Interviewer: The target is a DUF2383 domain-containing protein from Streptomycetaceae, possibly just one domain of it.

Target sequence: MSGASEGRSGSAVKAPGRREGRTRRGWRLWGRKDRGGSDAVPTGVAASMVTSGGLLLAMVEDLRMRGDSGPEDVRPLADTFARHLAAKEATVRKVLERRGESVELVRRDRQEGELIQGILDRTLIGRHPEDTRLLTIDGALAQMYQYLFHERRDLVPALERAVPEDESRTLASAFEEANR

Starting minibinder: MSPERRERMGRVFGRVLAVKNPKAEAERVVREVEAEGDLEAAAIIRRAKGLPPLTPELQRRLDAQ

Structure prediction before any mutation:
């Protein structure tokens, strides 16, 4: 609510994003016609990462609906998550670290991913007492839900700020290849 | 989960993750998914996001599938 924002921004004309050239806020039309489903849809490597996250989320829901999950049921999720993290390391995390302005974000993201992977891996080798296995799986699923939304909330904007569109398309191909 | 269902669910859940404001936009995405006819995915998303369940009409259509 600082009055400085309007007084100082007298040169708002220099903001090209303002130059829609068209109407003002009647943008509801392009949001509907734009196909893509939403004008907030990520592109490039961010889209690859979010799509991969969608598969993980779907697998989490599948496990929660079954209610009777054993180690063999968790293995596909654990394997898919490992590939997701490897793809992020080779593309998303590497490029953000090189840019230098997201180093703490990348460190936290890596730590959280490793924690979740560790829980899943321990579940696969039976390191949990059998009578607590379902509680441990439920906990890991909840953490993965939160992790994937934090990933979208934090990493997607960081990528959009730091990575040119051309490079992002190249990284998307690399992400998808590593995630296969 | 069948490979076909897995792929479909991955695409639908990816749309939910793709929005910038999941709290405000999840219901819009779900309504789009319902309009496209994927009532199973819509019901699951509504439960996962704490949204109201399918309408009775849509639930009947899902049950008939």
């Amino acid at each position: 609510m600082s009055g400085a924002s309007e007084g100082r921004s007298g040169s708002a004309v220099k903001a090209p994003g303002r130059r829609e050239g068209r109407t003002r806020r009647g943008w509801r039309l392009w949001g509907r016609k734009d196909r893509g489903g939403s004008d907030a849809v990520p592109t490039g490597v961010a889209a690859s990462m979010v799509t991969s996250g969608g598969l993980l989320l779907a697998m989490v829901e599948d496990l929660r609906m079954r209610g009777d999950s054993g180690p063999e049921d968790v293995r596909p999720l654990a394997d898919t998550f490992a590939r997701h993290l490897a793809a992020k390391e080779a593309t998303v995390r590497k490029v953000l670290e090189r840019r230098g302005e997201s180093v703490e974000l990348v460190r936290r993201d890596r730590q959280e991913g490793e924690l979740i992977q560790g829980i899943l891996d321990r579940t696969l080798i039976g390191r949990h007492p059998e009578d607590t296995r379902l509680l441990t799986i439920d906990g890991a699923l909840a953490q993965m839900y939160q992790y994937l939304f934090h990933e979208r909330r934090d990493l997607v904007p960081a990528l959009e700020r730091a990575v040119p569109e051309d490079e992002s398309r190249t990284l998307a191909s690399a992400f998808e290849e590593a995630n296969r | 989960m069948s490979p076909e269902r897995r792929e479909r669910m991955g695409r639908v859940f990816g749309r939910v993750l793709a929005v910038k404001n999941p709290k405000a936009e999840a219901e819009r995405v779900v309504r789009e998914v319902e309009a496209e006819g994927d009532l199973e995915a819509a019901a699951i998303i509504r439960r996962a996001k704490g949204l109201p369940p399918l309408t009775p009409e849509l639930q009947r259509r899902l049950d008939a599938q």

Nothing here is measured: all structures and effects on binding are a model's predictions.

What happens with R6I and L17V together, in the binder's first helix?

Designer: Arg6 rests against the target's Leu55, while Leu17 contacts its Gly53, Leu57, Leu148 and Phe149 and makes a backbone hydrogen bond to its Arg152. Predicted binding is weaker, with no reliable placement on the target. Valine may be too short for that greasy patch, though either change could be responsible.

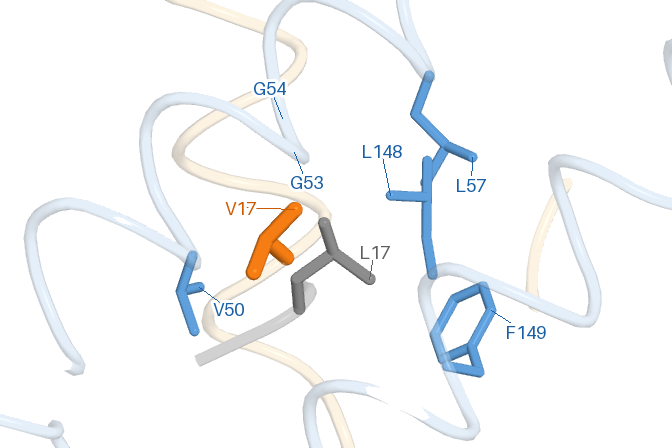
L17V overlaid on the baseline pose near target Leu57, Leu148 and Phe149, with the old side chain gray, the new one orange and target residues blue. In every panel, a dashed line is a polar contact in that particular model; the text goes by what most predictions agree on, which may be fewer bonds.

Interviewer: And V16E with L17K?

Designer: The binder's Val16 only grazes the target's Phe149, next to Leu17's patch. This variant is a poorer predicted binder, and its position is uncertain. Two charges probably suit this nonpolar surface badly.

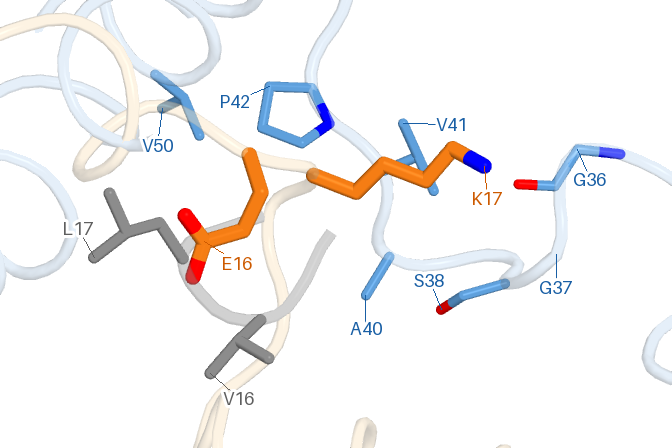
V16E and L17K overlaid on the baseline pose near target Val41, Pro42 and Val50.

Interviewer: What about K20F, in the loop after that helix?

Designer: Lys20 hydrogen-bonds through its backbone to the target's Arg152. Predicted binding is reduced, and no clear arrangement emerges. Phenylalanine keeps those backbone atoms, so the contact alone doesn't explain it.

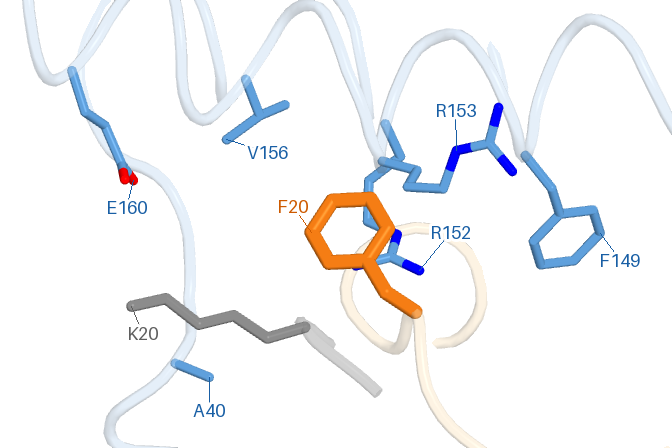
K20F overlaid on the baseline pose near target Phe149 and Arg152.

Interviewer: Does the charge reversal E32K matter?

Designer: Glu32, in the binder's second helix, has no consistent contact with the target. The change is predicted to be harmful, leaving the docking uncertain. The contacts offer no explanation.

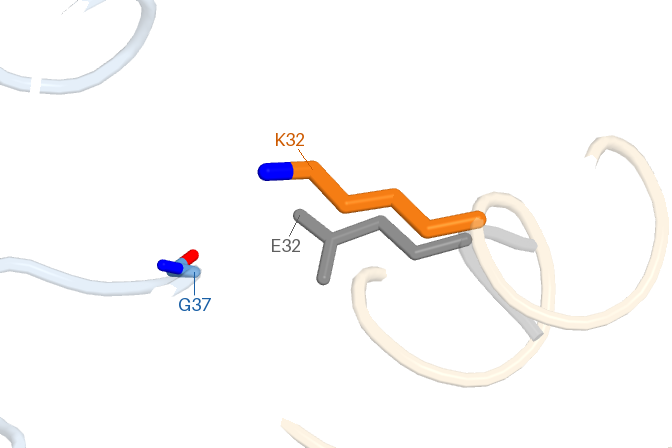
E32K overlaid on the baseline pose, with target Gly37.

Interviewer: How does F13L fare?

Designer: Phe13, in the first helix, lies across the target's Gly54, Leu57, Ala58 and Glu61. The variant is predicted to bind more weakly and cannot be placed reliably. Small glycine and alanine residues leave a shallow surface that a flat ring probably covers better than leucine.

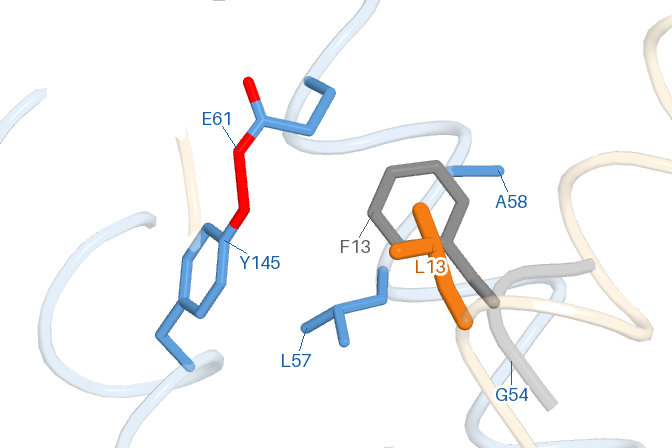
F13L overlaid on the baseline pose near target Gly54, Leu57, Ala58 and Glu61.

Interviewer: What do G10A and N21M do together?

Designer: Gly10, in the first helix, brushes the target's Thr51, Gly54 and Leu55, and the loop's Asn21 brushes its Arg152. Predicted binding is weaker, with no settled pose. Such light contacts don't show which change matters.

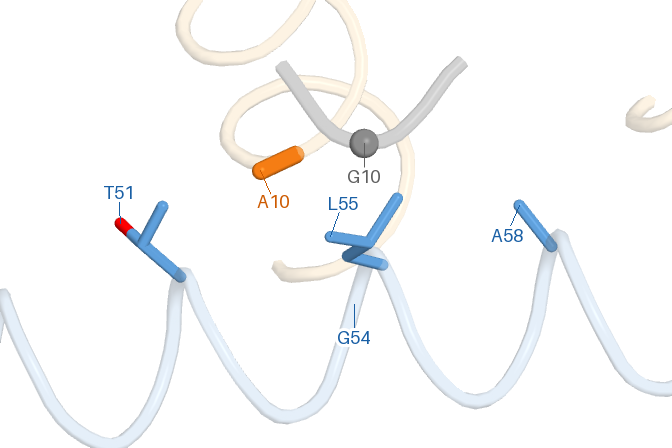
G10A with target Thr51, Gly54, Leu55 and Ala58.

Interviewer: And R5N with L17N?

Designer: Arg5, in the first helix, makes no lasting target contact, whereas Leu17 occupies the hydrophobic patch. Predicted binding is reduced and the placement is unclear. All three variants replacing Leu17 suggest it needs a sizeable nonpolar side chain, but each includes a second change.

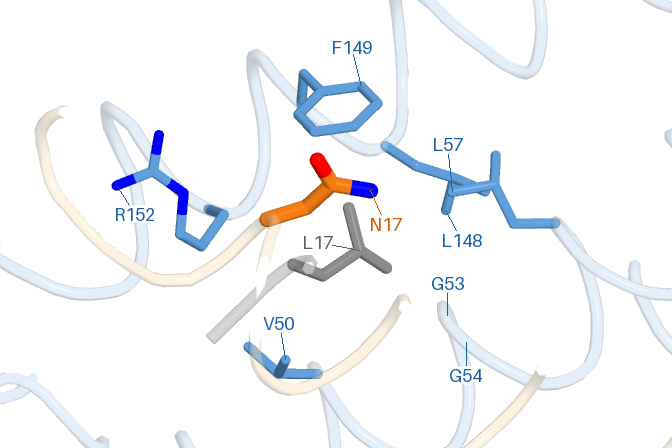
L17N overlaid on the baseline pose near target Leu57, Leu148 and Phe149.

Interviewer: What about F13R with P22L?

Designer: Phe13 covers the surface around the target's Gly54, and Pro22, starting the binder's second helix, leans on the target's Phe149 and Arg152. This is a poorer predicted binder, without a dependable pose. Losing the aromatic ring or proline's rigidity could account for it.

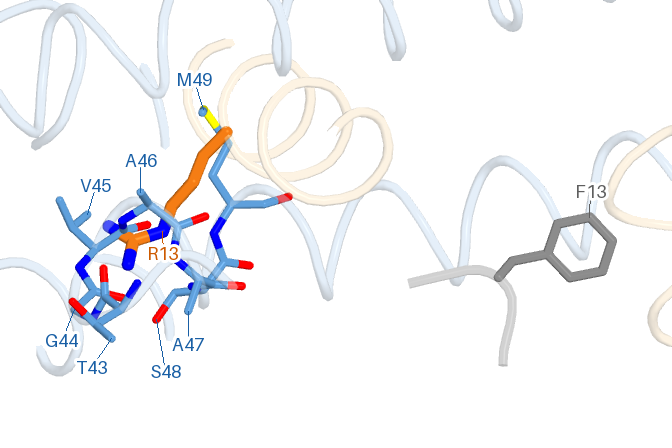
F13R overlaid on the baseline pose, with target residues Thr43 through Met49.

Interviewer: And A48E, in the binder's third helix?

Designer: Ala48 sits against the target's Glu61. The change is predicted to be harmful, and the binder finds no clear position. A larger, negative side chain would probably crowd and repel that glutamate.

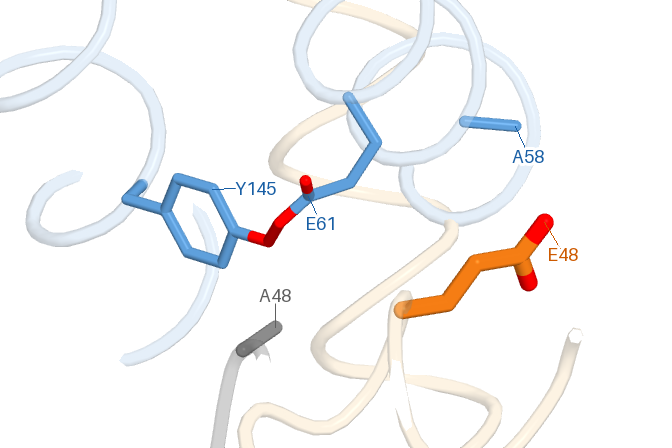
A48E overlaid on the baseline pose near target Glu61 and Tyr145.

Interviewer: What does K20E do?

Designer: Lys20 has that backbone bond to the target's Arg152. Predicted binding is weaker, with the docking unresolved. Glutamate might seem a natural partner for arginine, but a nearby opposite charge is apparently not enough.

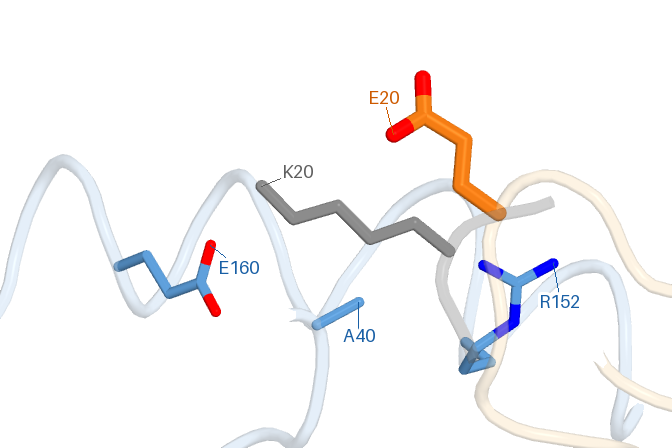
K20E overlaid on the baseline pose near target Arg152 and Glu160.

Interviewer: How about K49Y?

Designer: Lys49, in the third helix, just skims the target's Phe149. Predicted binding is much stronger. Tyr49 settles against Phe149 and the binder shifts: its Arg6 gains a salt bridge to the target's Asp62, and its Leu17 trades Leu57 for Val50. Ring-against-ring packing probably anchors this arrangement, and the variant becomes the baseline.

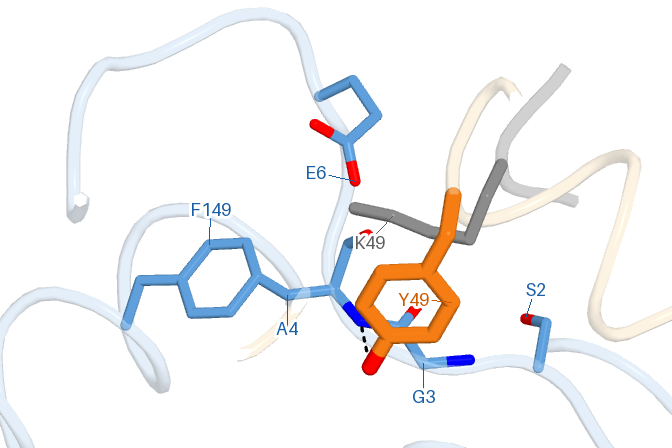
K49Y with target Phe149 and the N-terminal residues Ser2, Gly3, Ala4 and Glu6.

Interviewer: From there, what does A18E do?

Designer: Ala18, ending the first helix, now makes a backbone hydrogen bond to the target's Arg152. The variant is predicted to bind far more weakly, with no trustworthy pose. Glutamate may be too bulky or too charged for this close approach.

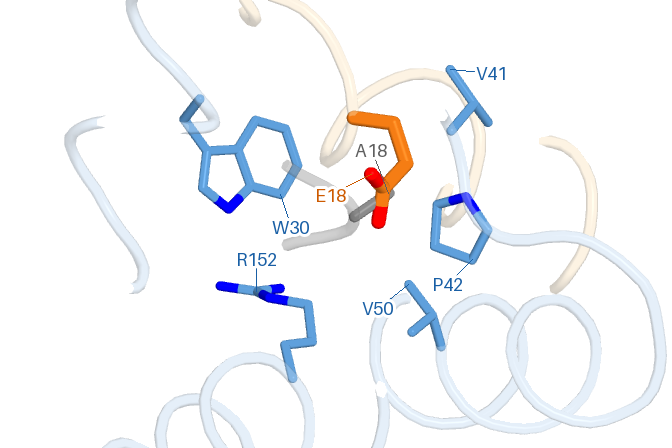
A18E with target Val41, Pro42, Val50 and Arg152.

Interviewer: And K20P with N21M?

Designer: Lys20 now touches the target's Ser38, while Asn21 has no regular partner. Predicted binding is greatly reduced, and the placement becomes uncertain. Proline could distort the binder's loop, although N21M may contribute.

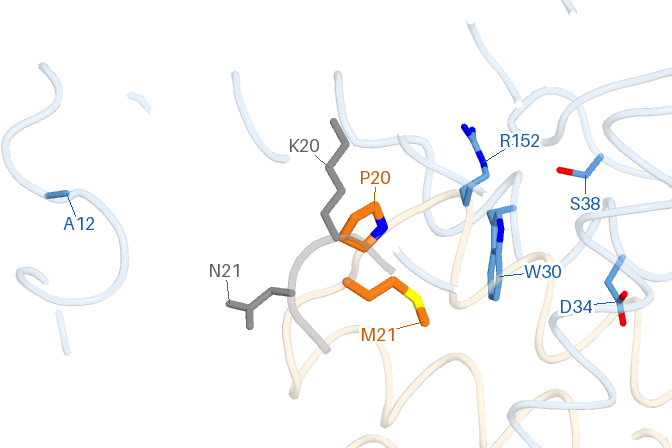
K20P and N21M with target Asp34, Ser38 and Arg152.

Interviewer: What happens with Y49H?

Designer: Tyr49 lies against the target's Phe149. This is a much poorer predicted binder. His49 holds no steady contact, and the binder moves, its Leu17 returning from the target's Val50 to Leu57. The smaller, more polar ring seems unable to replace tyrosine.

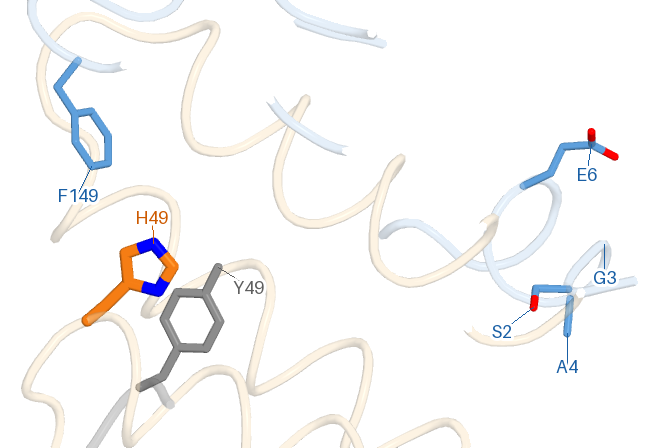
Y49H with target Phe149 and the N-terminal residues Ser2, Gly3, Ala4 and Glu6.

Interviewer: What about G10A with K20N?

Designer: Gly10 lightly touches the target's Gly54, Leu55 and Ala58, and Lys20 rests on its Ser38. Predicted binding is improved. Ala10 packs against Leu55, while Asn20 hydrogen-bonds to Arg152 and the backbone of Ser38. The binder's Phe13 and Ala48 gain contact with the target's Tyr145, and its Leu17 regains Leu57 but leaves Val50 and Phe149.

Alanine may fill a small gap and steady the helix, while asparagine's short amide seems suited to bridging two polar partners. Neither earns the credit alone, and G10A fared differently alongside N21M in the starting design. Both changes join K49Y in the baseline.

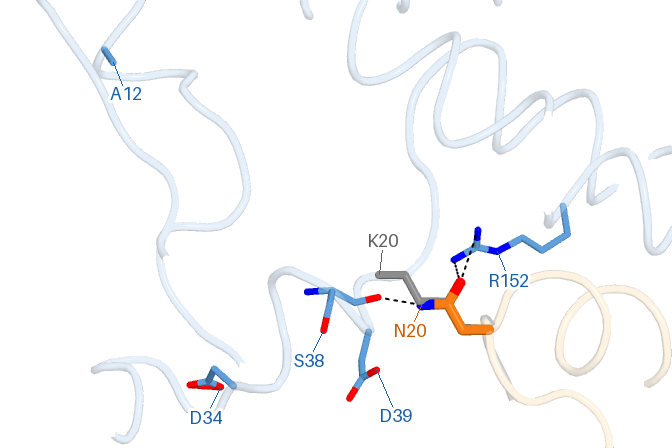
K20N with target Ser38, Asp39 and Arg152.

Interviewer: How does A18E behave on this baseline?

Designer: Ala18 still bonds through its backbone to the target's Arg152. Predicted binding is much weaker, again without a reliable pose. The same result on two backgrounds suggests this position needs something small or uncharged.

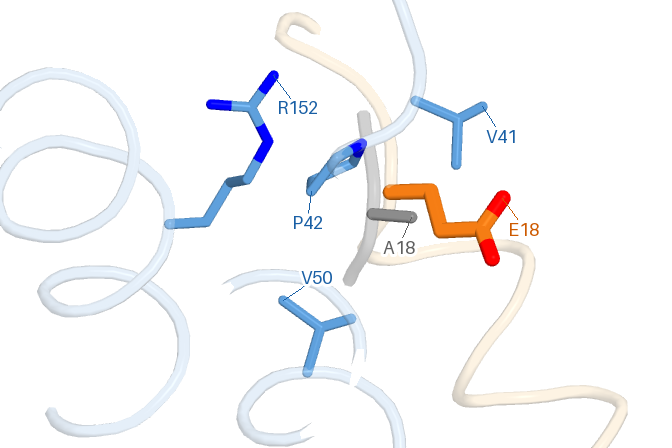
A18E overlaid on the baseline pose near target Val41, Pro42, Val50 and Arg152.

Interviewer: And F13Y with N20P?

Designer: Phe13 spans the target's Gly54, Leu57, Ala58, Glu61 and Tyr145, and Asn20 links its Ser38 and Arg152. The pair is predicted to be very harmful, leaving no clear docking. Proline cannot make asparagine's side-chain hydrogen bonds, and tyrosine's hydroxyl may fit poorly, but their effects can't be separated.

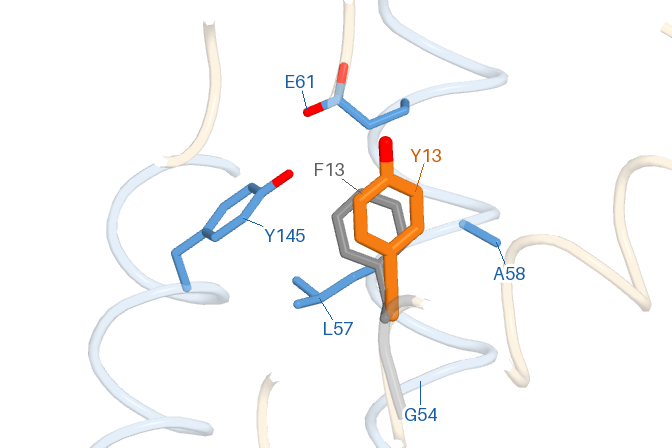
F13Y overlaid on the baseline pose near target Leu57, Ala58, Glu61 and Tyr145.

Interviewer: What does Y49I do?

Designer: In this baseline, Tyr49 packs against the target's Tyr145. The variant is predicted to bind far more weakly. Ile49 makes no lasting contact. The binder's Leu17 regains the target's Phe149, but its Pro22 loses that ring and its Asn20 loses the bond to Arg152. Hydrophobicity alone seems insufficient without tyrosine's reach and flat face.

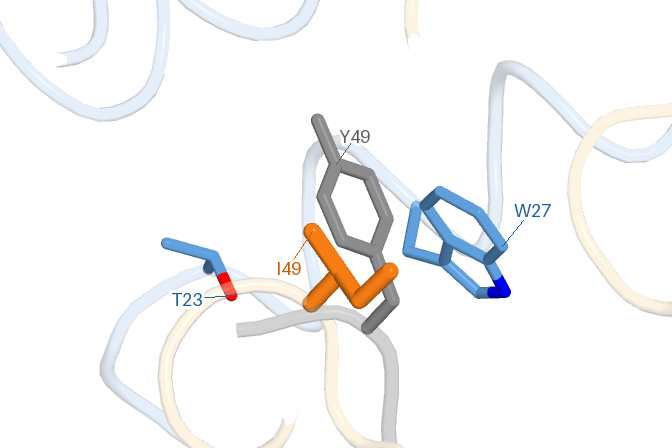
Y49I with the baseline binder overlaid on the new pose, showing target Thr23 and Trp27.

Interviewer: Which design is best overall?

Designer: The one carrying G10A, K20N and K49Y. Its predicted binding is much stronger than the starting design's, and its interface is modelled with confidence.

Final sequence: MSPERRERMARVFGRVLAVNNPKAEAERVVREVEAEGDLEAAAIIRRAYGLPPLTPELQRRLDAQ

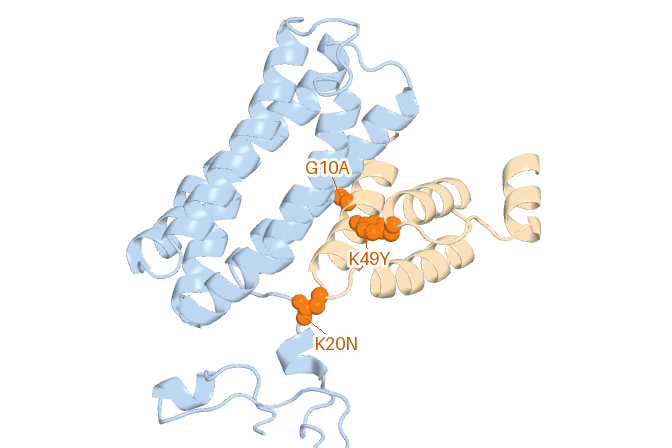
The final complex, with the target pale blue, the binder pale orange and the side chains that differ from the start as orange spheres.

Interviewer: So what does this target want from a binder?

Designer: The predictions favor a nonpolar core, with the binder's Phe13 over the target's Gly54, Leu57 and Ala58, its Leu17 against Gly53, Leu57 and Leu148, and its Pro22 on Phe149. The clearest gain comes from tyrosine at binder position 49, which ends up against the target's Tyr145. Alanine suits the close approaches at binder positions 18 and 48, and possibly 10.

Around that core, they favor polar links: the binder's Asn20 to the target's Ser38 and Arg152, the Ala18 backbone to Arg152, and salt bridges from binder Arg6 and Arg47 to target Asp62 and Glu61, respectively.

They disfavor glutamate at binder positions 18, 20 and 48, phenylalanine at 20, leucine at 13, lysine at 32, and histidine or isoleucine at 49. Proline at 20 and smaller or polar residues at 17 also look unfavorable, though that evidence comes only from paired changes.